Interviewer: The target is adenosylcobinamide kinase from Eubacteriales: MGRLTLVTGGARSGKSTFAEKLVASFGDNICYIATSIPFDEGMIDRIKKHKEQRPSDWDTLEAYEDIHLHIAKRTGNYDAYILDCITLLVTNLMFKDMPDYDTLDFDGIEGIERMIAEQIDLMVQAMRLADDNVVLVTNEVGLGIVPENKIARVYRDIAGRVNQQLGNLCDDVYLVVCGQAMHIKKGEVIG

The starting binder is: RNFLERLMGPPYYGQEGLEEILAILDEYNLDDPEERREYRIGRQFAEVFRIHLEFSDDDDDDQ

Where do they meet?

Designer: The binder's third helix lies along the target's L88, T91, F95, I151 and Y155, with its first helix alongside. Its acidic tail reaches the target's loop at R12 to S16. All structures and outcomes here are model predictions, and experiments might disagree.

Interviewer: What happens when the binder takes Q44N, F49L and D57N?

Designer: Predicted stability is about the same, so the starting design stays. In the third helix, the shorter N44 keeps only one of its hydrogen bonds, to the target's D102, and L49 nearly loses the target's L88. In the tail, neutral N57 gives up aspartate's hydrogen bonds to the target loop and its salt bridge to K15 there. New contacts elsewhere may compensate.

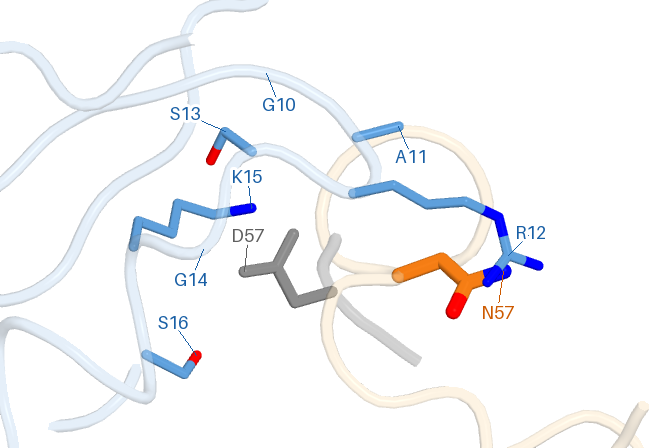
D57N beside target residues G10 to S16, with the old side chain gray, the new one orange and the target blue. Dashes in these pictures mark polar contacts in a single prediction; some don't hold up in repeat predictions, and the text doesn't count them.

Interviewer: And G9A, Y13F and D59S?

Designer: They are predicted to leave stability much as it is, and are not kept. In the first helix, position 9 only grazes the target either way, and F13 rests against the target's H50 without needing tyrosine's hydroxyl. Tail position 59 has no lasting contact.

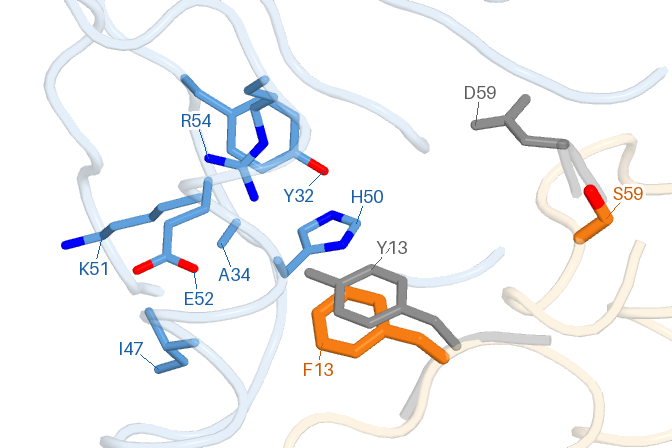
Y13F and D59S, with target residues including I47, H50 and R54.

Interviewer: Suppose Y13F and D59S come with F45Y instead.

Designer: That variant is predicted to stabilize the complex and becomes the best design so far, with all three swaps. Y45 keeps its ring against the target's T91 and F95, while its new hydroxyl hydrogen-bonds to N92. F13 moves to the target's S36, and S59 makes a backbone hydrogen bond with the target's R12. Since those two swaps brought no gain alongside G9A, Y45 is the likeliest cause, though it is not tested alone.

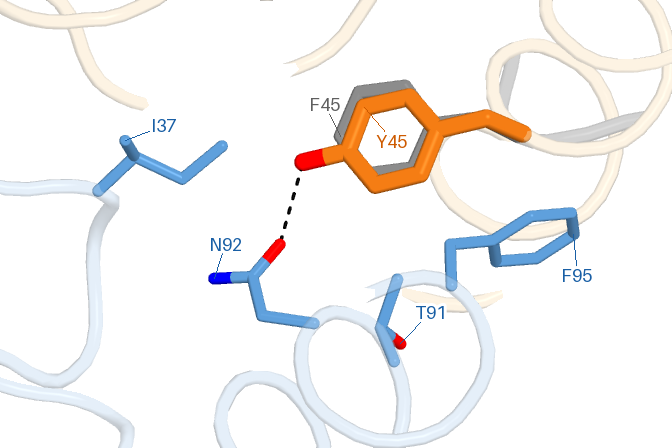
F45Y among the target's I37, T91, N92 and F95.

Interviewer: What about F3L, P10I and E47D?

Designer: Together they are predicted to destabilize the complex, so they are dropped. In the first helix, L3 still meets the target's M98, and I10 gains its M43. In the third, D47 loses glutamate's hydrogen bond to the target's N149 and most of its contact with I151. Being one carbon shorter may matter, but the binder also shifts, which blurs the cause.

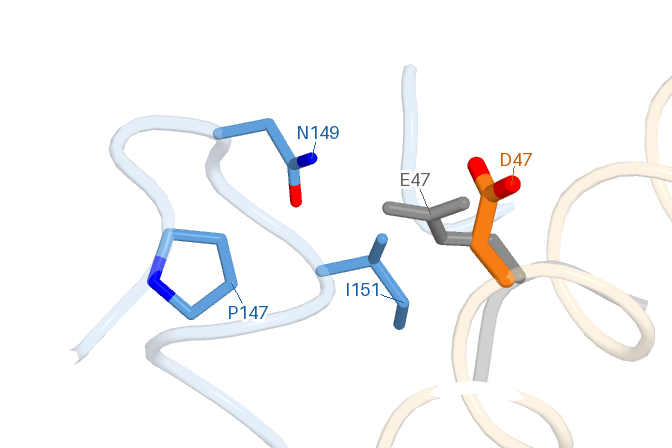
E47D near the target's P147, N149 and I151.

Interviewer: How do Y45D and D57L fare?

Designer: The pair is predicted to destabilize the complex greatly and is discarded. The binder has no reliable placement, so new contacts cannot be read. Y45D replaces a ring against the target's F95 with a small charged group, while D57L removes a charge that was pairing with the target's R12. I suspect position 45 more, since an earlier variant tolerates a neutral residue at 57.

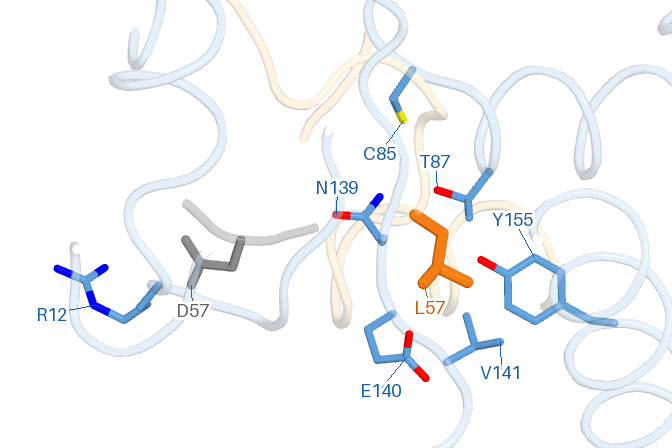
D57L laid onto the earlier design's pose, with target residues including R12, T87 and N139.

Interviewer: Then P11M with I51A?

Designer: No real change in stability is predicted, and neither is kept. From the first helix, M11 reaches the target's L88 and T91. In the third, the smaller A51 loses the target's P147 but retains A152 and Y155. The binder shifts, and gains and losses may cancel.

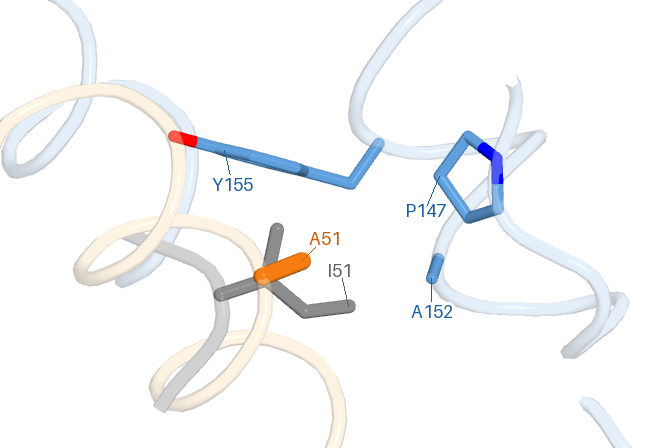
I51A beside the target's P147, A152 and Y155.

Interviewer: What do L4I and D58E do?

Designer: The complex is predicted to be about as stable, so the best design so far stands. In the first helix, I4 holds the target's F95 and M98 but loses K96. In the tail, D58 was hydrogen-bonding to the target's S13 to S16, whereas E58 sits near its like-charged D84. The contacts don't explain why that costs so little.

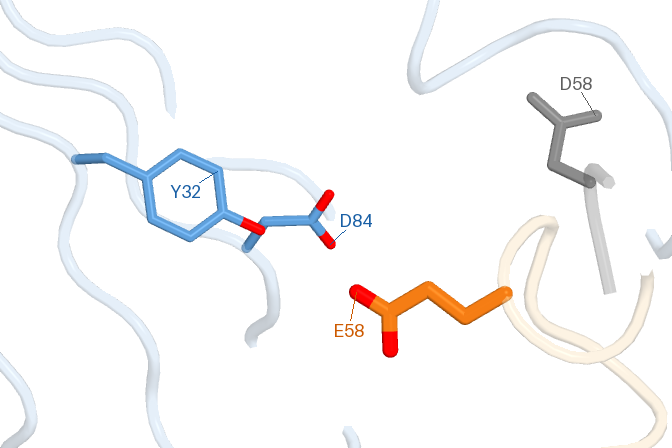
D58E near the target's Y32 and D84, with the old binder laid onto the new pose.

Interviewer: And Y45L, D60S and D61E?

Designer: This set is predicted to destabilize the complex and is left behind. L45 still touches the target's F95 but loses T91 and the hydrogen bond to N92. Tail positions 60 and 61 had little or no contact to lose, so the missing ring and hydroxyl are the more plausible explanation.

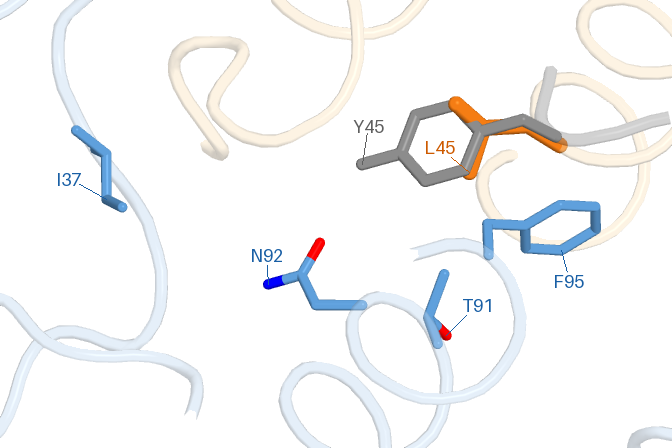
Y45L with the target's I37, T91, N92 and F95.

Interviewer: What about P11A and F55N?

Designer: They are predicted to stabilize the complex, and both enter the best design so far. A11 has no steady contact, though removing proline may ease the first helix. At the end of the third, N55 gives up phenylalanine's packing on the target's V141, G144, V146 and Y155, keeps N139 and a backbone bond to A11, and adds one to K15. The binder shifts, bringing its E5 and M8 onto the target's I37. That repositioning may be the benefit, but neither swap can be credited alone.

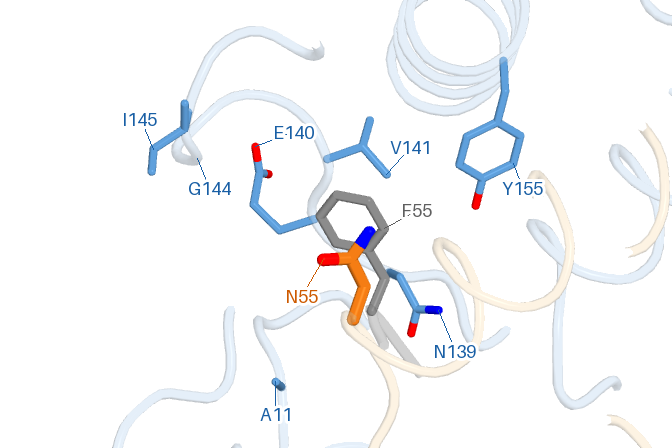
F55N with target residues including A11, N139, V141 and Y155.

Interviewer: What comes of E16R and I41V?

Designer: The variant is predicted to destabilize the complex and is not kept. E16, in the second helix, had a salt bridge with the target's R46, which a positive arginine cannot replace. In the third helix, the smaller V41 loses the target's P99 while keeping F95, M98 and D100. Either loss could contribute.

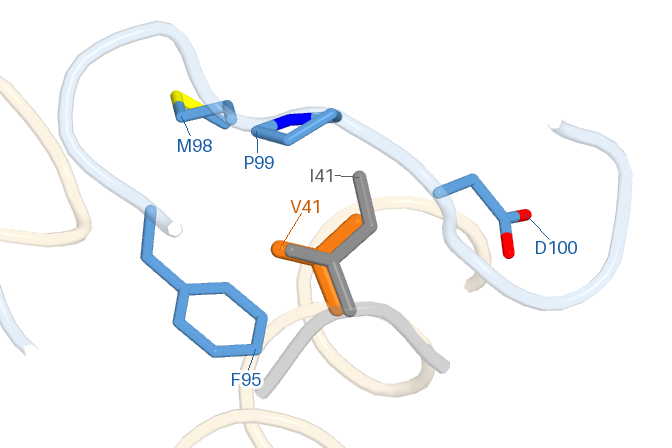
I41V against the target's F95, M98, P99 and D100.

Interviewer: And I41V paired with M8Q?

Designer: That too is predicted to destabilize the complex and is set aside. Here V41 keeps all of isoleucine's partners. In the first helix, M8 was lying against the target's I37, Y64 and N92, but the more polar Q8 meets only F39, and the binder moves. This suggests that methionine anchors the helix, although valine could still carry a cost.

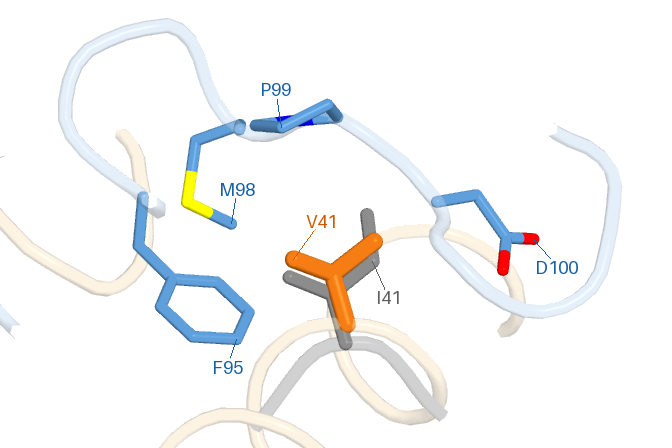
I41V beside the target's F95 and M98 to D100.

Interviewer: How about L4I, M8Q and V48A?

Designer: A destabilized complex is predicted, so none carries forward. I4 keeps the target's F95 and M98, but Q8 again loses methionine's packing. In the third helix, V48 was nestled among the target's T91, F95, I151 and Y155, which alanine can only brush. Two weakened hydrophobic contacts probably account for the result.

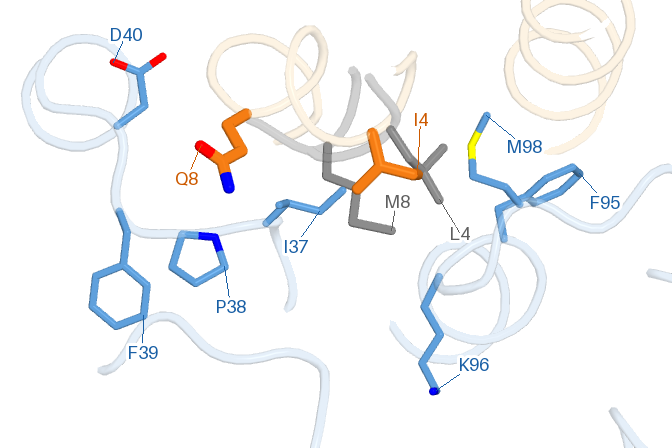
M8Q and L4I near target residues including I37, F39, F95 and M98, with the old binder laid onto the new pose.

Interviewer: What happens with F3L, E54Q and D57K?

Designer: Predicted stability hardly moves, and the best design so far stays. L3 retains the target's M98, and position 54, late in the third helix, only skims its A11. K57 loses most of aspartate's bonds to the target loop and puts a positive charge near R12 there. However, the binder's D58 now hydrogen-bonds to that loop, so a neighbouring acid may be standing in.

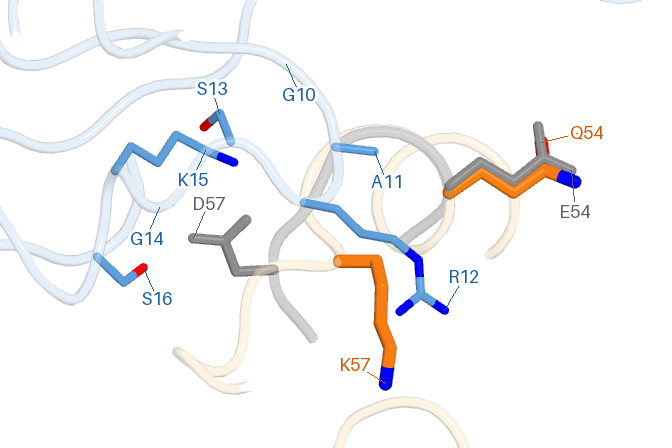
D57K and E54Q along the target's G10 to S16.

Interviewer: And E16I, Q44N and E47L?

Designer: These are predicted to destabilize the complex sharply and are dropped. I16 loses the salt bridge to the target's R46. L47 keeps the target's I151 but cannot hydrogen-bond to N149, and N44 loses the bonds to the target's D100 and Y101. An earlier variant tolerates Q44N, so the two lost glutamates, or the accumulated losses, seem more likely responsible.

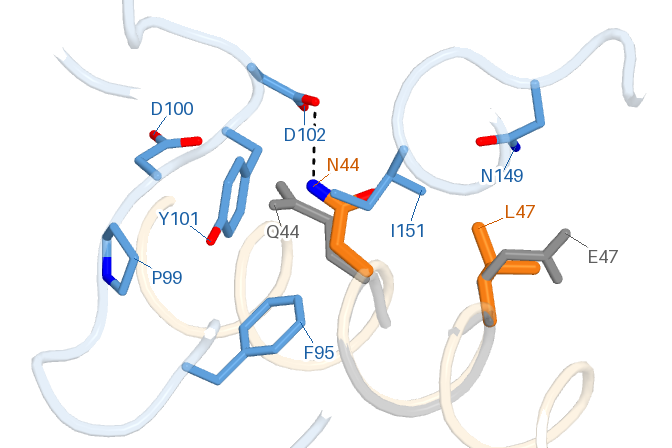
Q44N and E47L with target residues including D100, Y101, D102, N149 and I151.

Interviewer: What if L4I and V48A come with E16R?

Designer: The prediction is that they destabilize the complex, so they are not adopted. I4 keeps its partners and adds the target's I37. R16 again forfeits the salt bridge, and A48 again underfills its hydrophobic pocket. Both appear in other destabilizing variants, but never alone, so their shares remain uncertain.

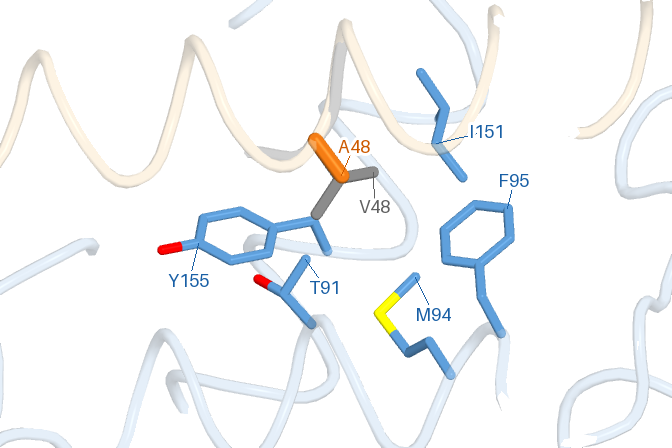
V48A among the target's T91, M94, F95, I151 and Y155.

Interviewer: How do F3L, F13L and D60Y turn out?

Designer: They are predicted neither to stabilize nor to destabilize the complex appreciably, and are not kept. L3 still meets the target's M98. L13 keeps the target's R46 and I47 and trades M43 for H50, suggesting that a nonaromatic hydrophobe can serve here. Y60, in the tail, finds no lasting partner.

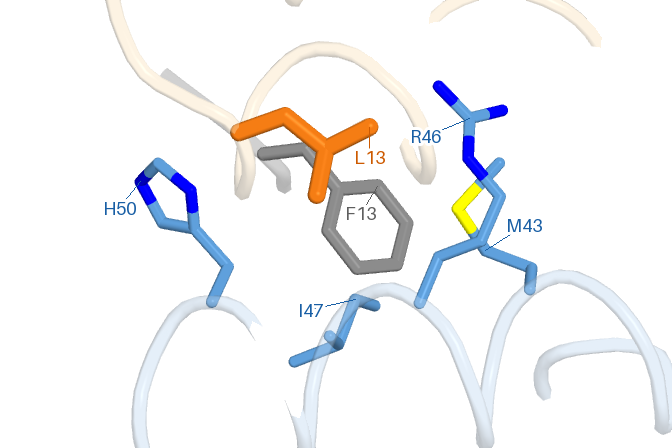
F13L near the target's M43, R46, I47 and H50.

Interviewer: And R40Q with N55Y?

Designer: Stability is predicted to stay about level, so the best design so far is unchanged. In the third helix, Q40 loses arginine's salt bridges to the target's D100 and D102. Y55 trades the target's N139 and K15 for V141 and Y155. The effects may offset each other, but this cautions against concluding that position 55 must be small.

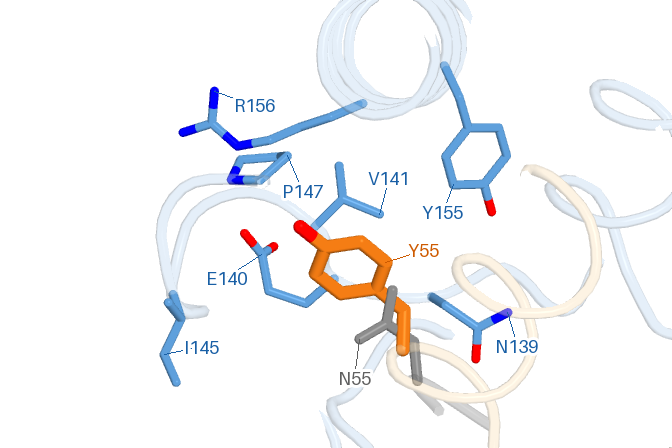
N55Y with target residues including N139, V141 and Y155.

Interviewer: Which design is best overall?

Designer: The one carrying P11A, Y13F, F45Y, F55N and D59S. It is predicted to form a far more stable complex than the starting design, with a confidently modelled interface: RNFLERLMGPAYFGQEGLEEILAILDEYNLDDPEERREYRIGRQYAEVFRIHLENSDDSDDDQ

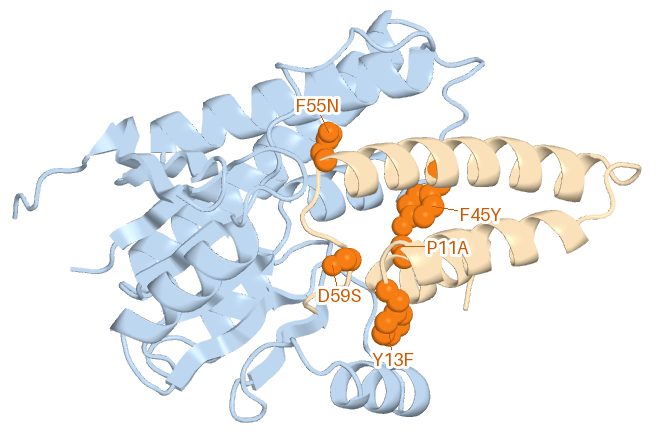
The whole final complex, with the target pale blue, the binder pale orange and side chains that differ from the start as orange spheres.

Interviewer: What does this target want from a binder?

Designer: The predictions favor hydrophobic packing around the target's F95, edged with polar partners. On the binder, that means tyrosine at 45 to pack and also reach the target's N92, isoleucine at 41, valine at 48, and methionine at 8 against the target's I37 and Y64. They also favor glutamates at 16 and 47, facing the target's R46 and N149.

Alanine at 11 and asparagine at 55 are favored as a pair. Binder positions 3 and 13 accept other hydrophobes, and the tail is fairly forgiving, with either D57 or D58 able to engage the target loop. The predictions argue against removing the ring at 45, shrinking 48, making 8 polar, or replacing either glutamate, though each of those lessons comes from swaps made in combination.